The target is a resolvase/invertase-type recombinase catalytic domain-containing protein from Eubacteriales.

Target sequence: MKNSIKQQGNRVWIYCRVDCLDDMALKFQQEQMAEYARKQGWEVIGITAEQESGLDFNRKGLKEIMEAVKAERVDIVLAKSVCRIGRDVYKTMECVEWMNRYGVKLISADNGEVDFKPANDIIGFMMTV

Starting minibinder: SPLAEAEELARLQVRRYKEKGMELNPSKVDLFALILGHMLNEMVENGEITEEQADAVVDKAVEELLQ

Predicted structure:
Amino acid sequence: MKNSIKQQGNRVWIYCRVDCLDDMALKFQQEQMAEYARKQGWEVIGITAEQESGLDFNRKGLKEIMEAVKAERVDIVLAKSVCRIGRDVYKTMECVEWMNRYGVKLISADNGEVDFKPANDIIGFMMTV
Amino acid sequence: SPLAEAEELARLQVRRYKEKGMELNPSKVDLFALILGHMLNEMVENGEITEEQADAVVDKAVEELLQ
Repeated sequence: MKNSIKQQGNRVWIYCRVDCLDDMALKFQQEQMAEYARKQGWEVIGITAEQESGLDFNRKGLKEIMEAVKAERVDIVLAKSVCRIGRDVYKTMECVEWMNRYGVKLISADNGEVDFKPANDIIGFMMTV
Repeated sequence: SPLAEAEELARLQVRRYKEKGMELNPSKVDLFALILGHMLNEMVENGEITEEQADAVVDKAVEELLQ
């Protein structure tokens, strides 16, 4: 009998980033995140891996994720750590908040779930390309 | 030193946040602290600073943010 209610929204997009040319570190990051998602029973629907500065929030990989979020194709963005999203706290906060408004949560394999739900205030959409 | 680098990183993040002129509320302060803590945790895992040092840096940054 299948009487368990499975949690909706286990479609994951993996995001990996390194600041400099380090193909081995980037590939290792991808492998770690794929294994993490597999262990959780999540469906990996996309993987973005790039060698870009964490201070550049116009980078191509973030744009790819934003498109997936807007299209409602993803429920979870998975990264090794929050710093993979960016190295600017404010802009990273806005990215997380924006994802949460679409019902998408950021999960850090190293640090756990990163959630943000503002009460009534909208800072505005800061994830511009 | 690594600790000095962590402290400078935290001060930079507070300064950048304040320059944006964004409203603060408890949820935003909590998220700021969480994200900053995660940034410093990479240094803890690399053995560059201790968890206690990282916690202290975050605490001080939150105090500065609220000034």

All structures and binding effects described here come from computational prediction, not from measurement.

## Mutant 1: late in helix 2

Q: What does H38->K + N41->T + E45->H do to the starting binder?

A: It ranks worse, so the starting design remains the parent sequence. H38 lies against target V82 and N111, while N41 only grazes N111 and E45 makes no lasting contact. The mutant cannot be placed reliably on the target. Trading a ring for a charged, flexible lysine beside V82 is a plausible cause.

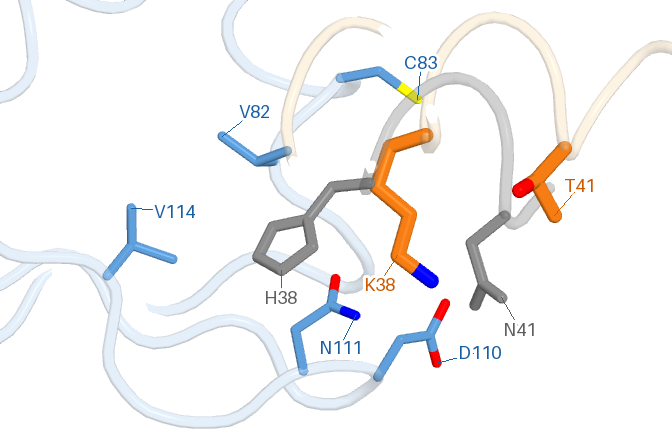
H38->K and N41->T with target V82, N111 and V114, showing old side chains in gray, new ones in orange and target residues in blue. Here and below, any dashes link polar atoms that lie close in one sampled model; a bond that most other predictions lack is treated as absent in the text.

## Mutant 2: a proline and two lysines

Q: How does E5->P + N25->K + G37->K fare?

A: The modelled interface improves greatly, and this becomes the parent sequence. In the loop before helix 2, N25 has no steady partner, but K25 reaches target D121, and binder S27 gains a backbone hydrogen bond to that same aspartate. A positive side chain suits this acidic spot. P5 and K37 stay clear of the target, though they could help indirectly, for instance if replacing glycine steadies helix 2.

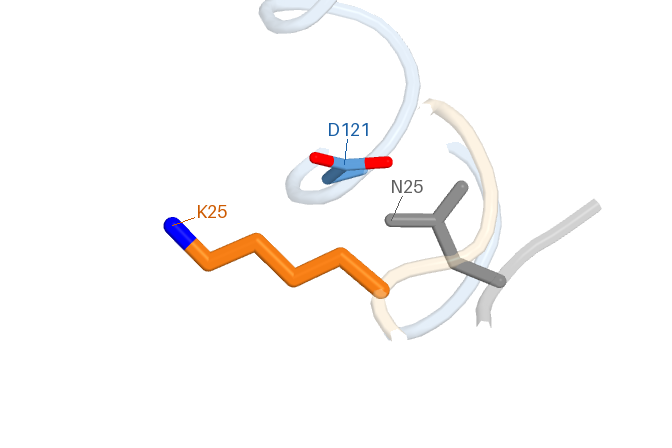
N25->K with target D121.

## Mutant 3: along helix 2

Q: What follows from S27->T + I35->M + E42->H?

A: A large predicted loss. The binder shifts to a different pose. T27 lacks serine's hydrogen bonds to target D121, and H42 gives up the salt bridge to target R84. I35 nestles among target V82, V89, T92 and M93, whereas the longer M35 keeps only V89 and meets I123, M126 and M127 instead. Any of these changes could drive the shift.

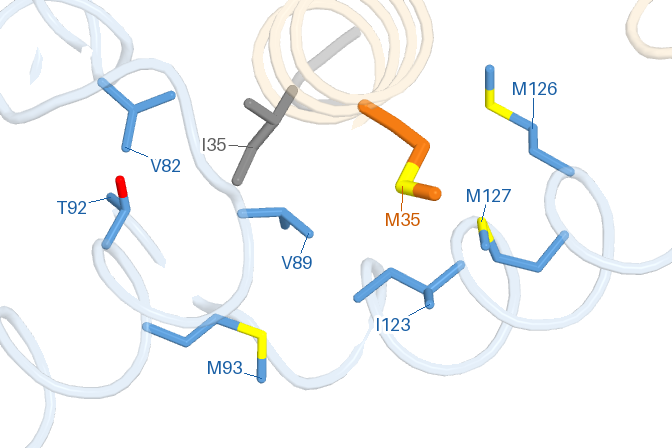
I35->M with target V82, V89, T92, M93, I123, M126 and M127.

## Mutant 4: four helix positions

Q: Where does K28->A + L36->Q + H38->K + E42->P rank?

A: Far lower than the parent sequence. No dependable binding pose emerges. The changes remove the side chains that form salt bridges with target E97 (K28) and R84 (E42), and put polar groups where L36 meets target V89 and H38 meets V82. Proline may also disrupt helix 2, since it cannot donate a backbone hydrogen bond.

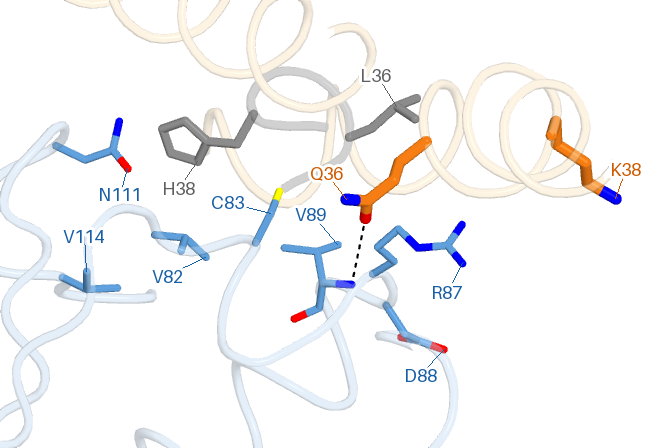
L36->Q and H38->K with target V82, V89 and N111.

## Mutant 5: hydrophobic shapes

Q: What is the effect of M22->I + L31->Y + I35->L?

A: The modelled interface deteriorates sharply. In the parent sequence, loop residue M22 rests on target Y90, L31 fits against target M93, V96 and F116, and I35 fills the neighboring patch. The replacements stay largely hydrophobic, yet the mutant's placement is uncertain. This suggests that shape matters as well as greasiness, with tyrosine perhaps too bulky at 31.

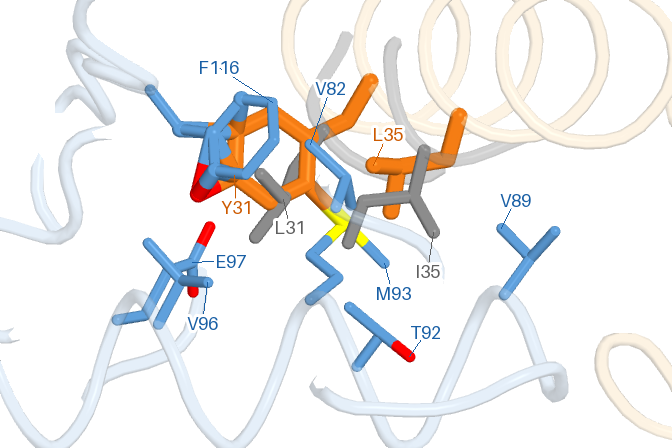
L31->Y and I35->L with target V82, V89, T92, M93, V96 and F116.

## Mutant 6: both interface helices

Q: How does K20->L + I35->T + L36->F compare?

A: It is expected to be a much weaker binder, and its pose is unresolved. K20, in helix 1, normally leans on target Y90. Threonine at 35 keeps isoleucine's branching but is smaller and brings a hydroxyl into a mostly nonpolar patch, while F36 may crowd target V89.

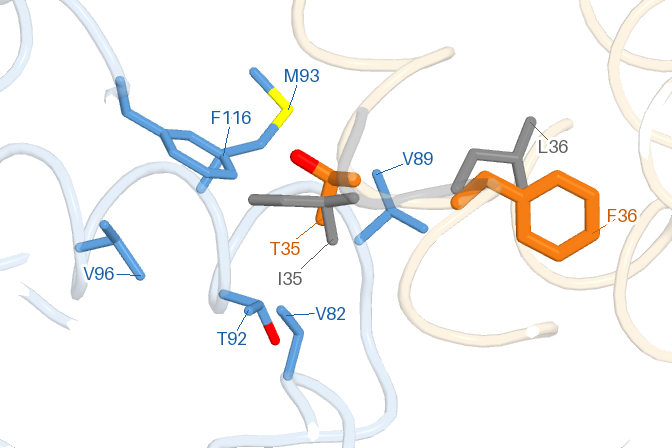
I35->T and L36->F with target V82, V89, T92 and M93.

## Mutant 7: a valine and two basic residues

Q: What comes of Y17->V + K28->R + L34->K?

A: A predicted gain, and all three changes carry forward. R28 keeps the salt bridge to target E97 and also lies against E97 and M93, so arginine may serve as both charge and packing surface. In helix 1, V17 touches target Y90 where Y17 touched M93, and binder M22 now reaches M93. K34 only brushes target D115, giving up leucine's contact with V114.

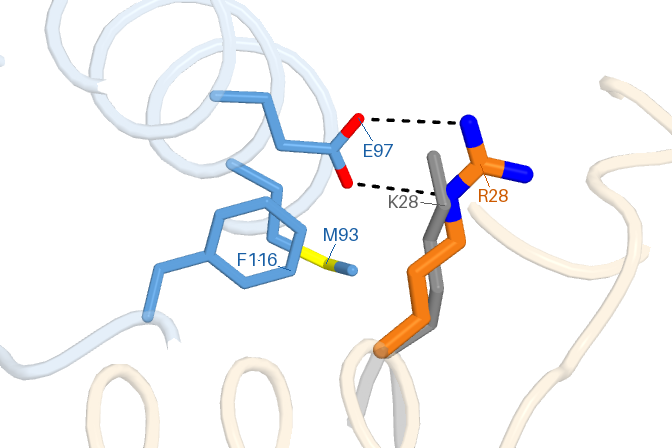
K28->R with target M93, E97 and F116.

## Mutant 8: the loop and two leucines

Q: What happens with K25->N + L31->E + L36->R?

A: The mutant ranks far worse. It has no trustworthy pose, but the parent structure suggests why. E31 would press a negative charge against the nonpolar target residues M93, V96 and F116, close to acidic E97. N25 removes the lysine that reaches target D121, and R36 adds a charge where leucine skims target V89.

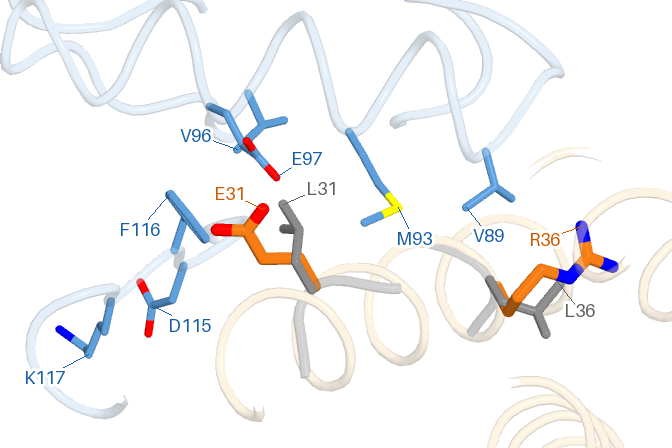
L31->E and L36->R laid onto the parent's pose, with target V89, M93, V96, E97 and F116.

## Mutant 9: both ends of helix 2

Q: How does the binder respond to R28->L + L31->A + N41->T + E45->L?

A: With a large predicted loss. L28 still touches target M93 but cannot pair with E97, and the small A31 no longer reaches target V96. Binder M22 loses M93, and binder S27 loses F116 and its backbone hydrogen bond to D121. Neither T41 nor L45 engages the target. Removing E45's like-charge approach to target D110, and a new contact from I35 to target F116, do not make up the difference.

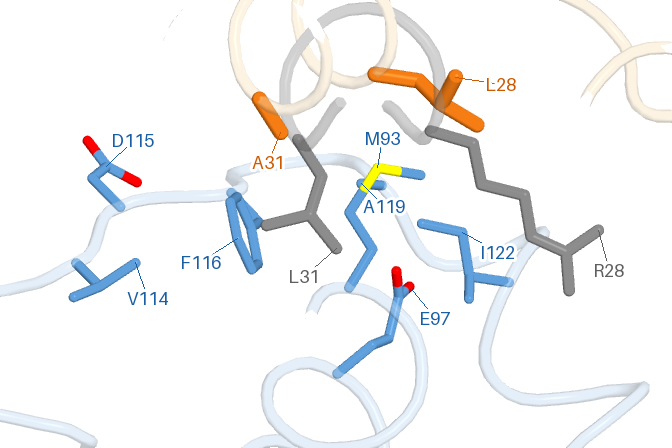
L31->A and R28->L with target M93, E97 and F116.

## Mutant 10: around the loop

Q: What does K20->I + S27->E + F32->T bring?

A: A much weaker binder is expected, with no settled position on the target. S27 hydrogen-bonds to target D121, so glutamate there would likely set acid against acid. T32 takes away the aromatic ring covering target V89 and M93, and I20 shortens the side chain lying along target Y90.

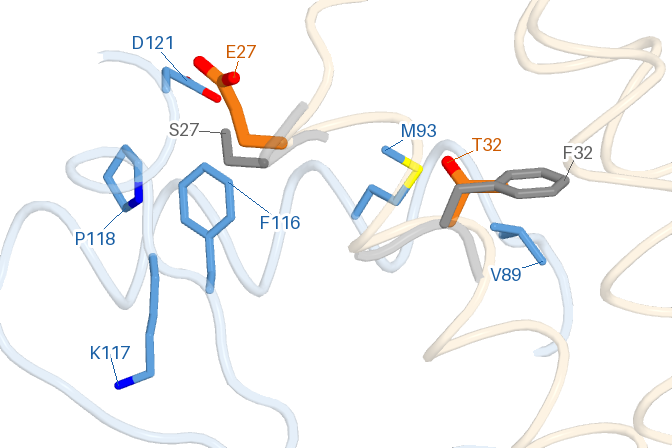
S27->E and F32->T laid onto the parent's pose, with target V89, M93, F116 and D121.

## Mutant 11: two arginines and a leucine

Q: Where does R16->E + R28->H + L31->M land?

A: Far lower in the ranking. In helix 1, E16 touches target Y90 but turns a salt bridge with D88 into a meeting of like charges. H28 offers target E97 a hydrogen bond in place of a salt bridge, and binder S27 loses its hydrogen bonding to D121. M31 keeps leucine's partners, so the lost charge pairing is the likelier explanation.

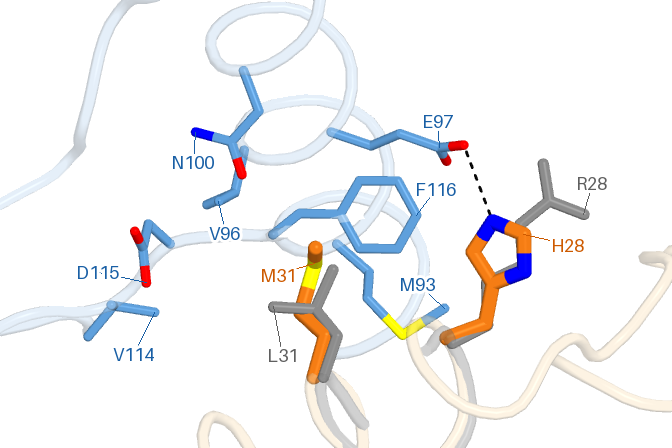
L31->M and R28->H with target M93, V96, E97 and F116.

## Mutant 12: across three helices

Q: What is the result of L9->N + D30->E + H38->Y + E52->Q?

A: The modelled interface improves, making this the new parent sequence. Y38 keeps histidine's contacts with target V82 and N111, adds V114, and hydrogen-bonds to the backbone of N111 and E113 in a target strand. Binder M39 also picks up V82. N9, E30 and Q52 have no steady target partners, so tyrosine is the probable contributor, although it is not tested alone.

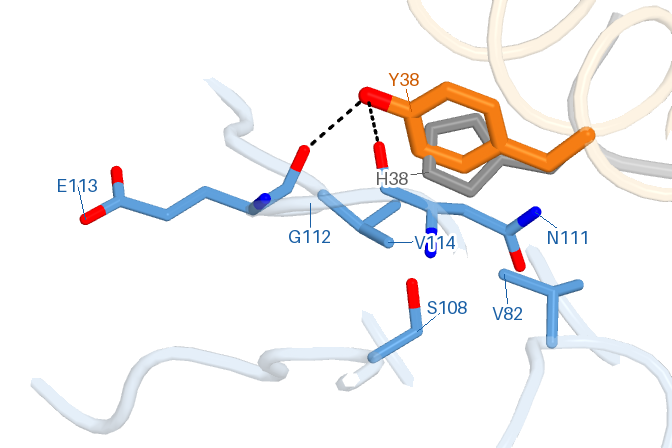
H38->Y with target V82, N111, E113 and V114.

## Mutant 13: the loop and two glutamates

Q: How does K25->N + E42->D + E45->I rank?

A: Lower than the parent sequence. Here E42 hydrogen-bonds to target S81 and rests against C83, but the shorter D42 only grazes C83. N25 lets go of target D121, and I45 loses a faint contact with D110. Hydrogen bonds from the S27 backbone to target D121 and from Y38 to target E113 also vanish, suggesting looser attachment at both ends of helix 2.

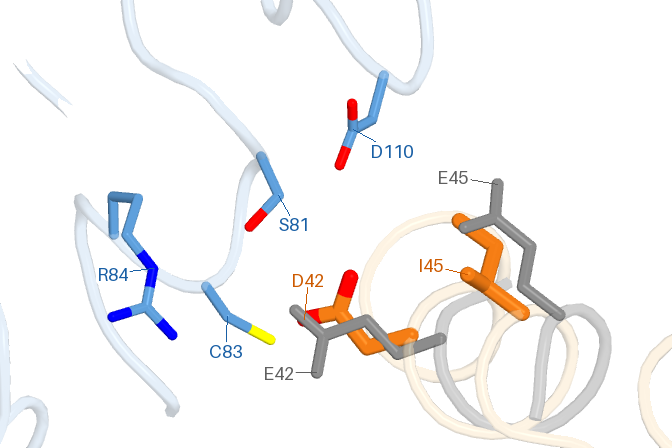
E42->D and E45->I with target S81, C83 and D110.

## Mutant 14: three conservative swaps

Q: What difference does K25->R + F32->L + Y38->F make?

A: The modelled interface deteriorates markedly. R25 actually gains a salt bridge with target D121, and the smaller L32 still touches V89 and M93. F38 keeps tyrosine's packing partners but, lacking the hydroxyl, loses the hydrogen bonds to the target backbone at N111 and E113. Binder I35 and M39 also lose V114 and V82, respectively. The hydroxyl looks important, though L32 or R25 may share the blame.

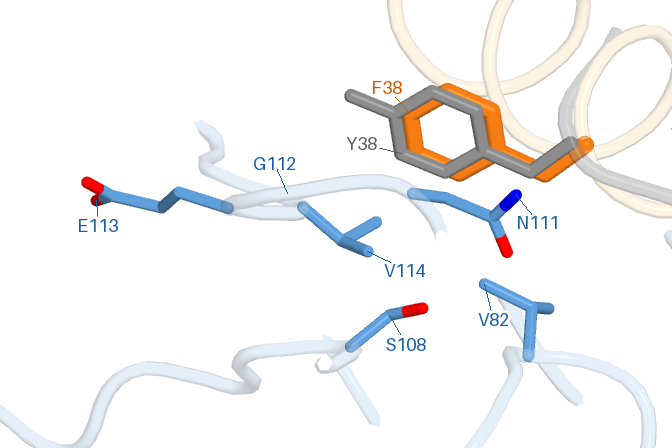
Y38->F with target V82, N111, E113 and V114.

## Mutant 15: positions 27, 39 and 42

Q: What happens to the prediction with S27->N + M39->F + E42->L?

A: It shows a large loss, and the binder's location becomes unclear. Flexible M39 fits against target V82, C83, R87 and V89, where a rigid ring may not. L42 cannot hydrogen-bond to target S81 as glutamate does, and N27 may be too large for serine's place between target F116 and D121.

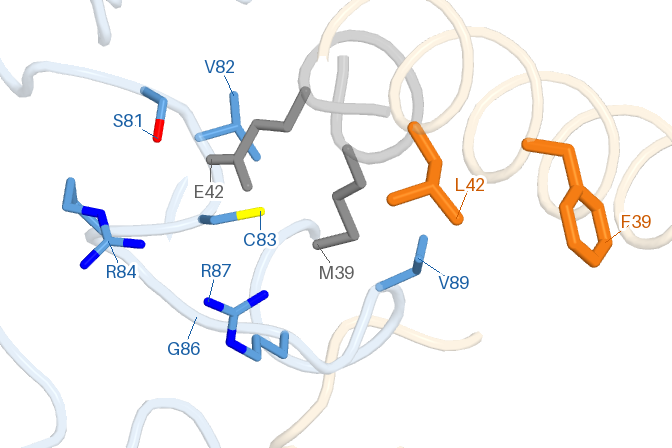
M39->F and E42->L laid onto the parent's pose, with target S81, V82, C83, R87 and V89.

## Mutant 16: three starting residues

Q: What does returning to the original residues with V17->Y + R28->K + Y38->H do?

A: The mutant is expected to bind much more weakly. H38 retains contact with target V82, N111 and V114 but, like phenylalanine, misses the backbone hydrogen bonds. K28 keeps the E97 salt bridge yet loses arginine's contact with target F116. Y17 regains target M93 as binder M22 loses it. This again points toward Y38 without isolating it.

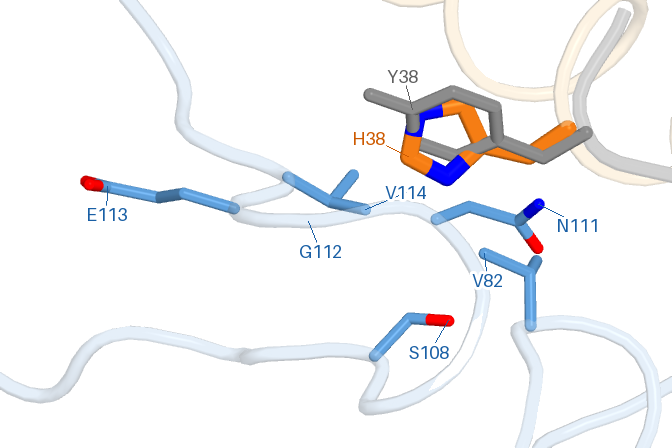
Y38->H with target V82, N111, E113 and V114.

## Mutant 17: positions 16, 22 and 42

Q: How does R16->K + M22->R + E42->D turn out?

A: It ranks worse, and the parent sequence stands. K16 preserves the salt bridge with target D88. R22 trades methionine's packing against target Y90 and M93 for a salt bridge with E97, but this brings it near the like charge of target R101, and binder R28 loses its packing against E97. D42 again falls short of target S81. Scattered new contacts from binder Q13, L31 and L36 evidently do not compensate.

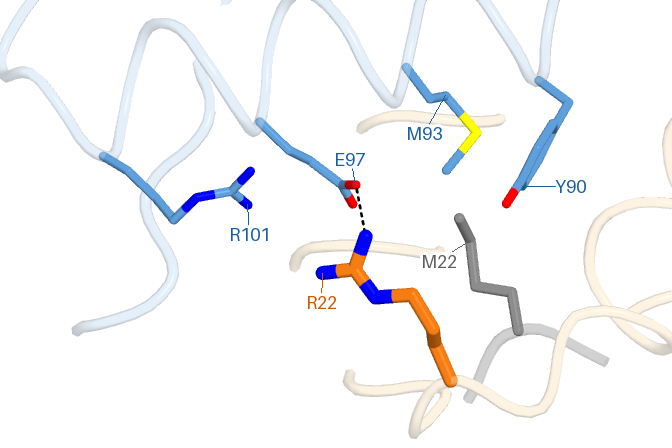
M22->R with target Y90, M93, E97 and R101.

## What this target wants

The best design is mutant 12, which also carries the changes from mutants 2 and 7. It ranks far higher than the start and has a confidently predicted interface.

Final sequence: SPLAPAEENARLQVRRVKEKGMELKPSRVELFAKILKYMLNEMVENGEITEQQADAVVDKAVEELLQ

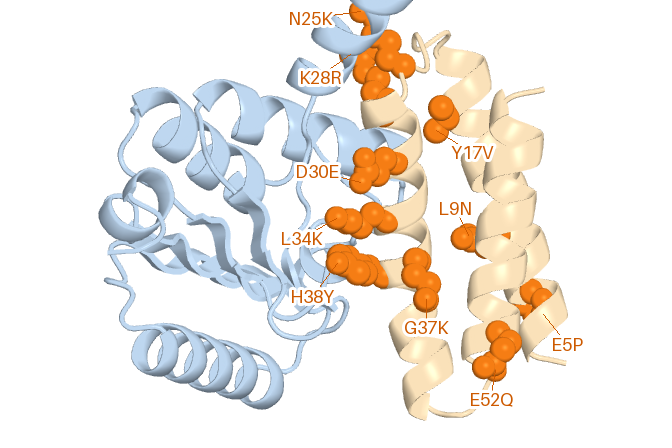
The final complex, with the target pale blue, the binder pale orange and side chains that differ from the start as orange spheres.

Because every mutant combines several changes, preferences at single positions are inferences. The predictions favor a hydrophobic face on binder helix 2, with L31, F32, I35 and M39 covering the target surface formed by V82, V89, M93, V96 and F116. Binder V17, K20 and M22 add packing around target Y90.

Around this core, they favor well-placed polar groups: a positive residue at 16 for target D88, arginine at 28 for E97, and lysine at 25 with a small serine at 27 for D121. Binder Q13 hydrogen-bonds to the target backbone at R87 and V89. Further along helix 2, the preference is for tyrosine at 38, bonding to the target backbone at N111 and E113, and a glutamate at 42 long enough to reach S81.

The predictions argue against charging, shrinking or reshaping the hydrophobic core, placing acids opposite target D88 or D121, and replacing Y38 with a ring that lacks its hydroxyl. They also caution against trading established packing or hydrogen bonds for an extra salt bridge.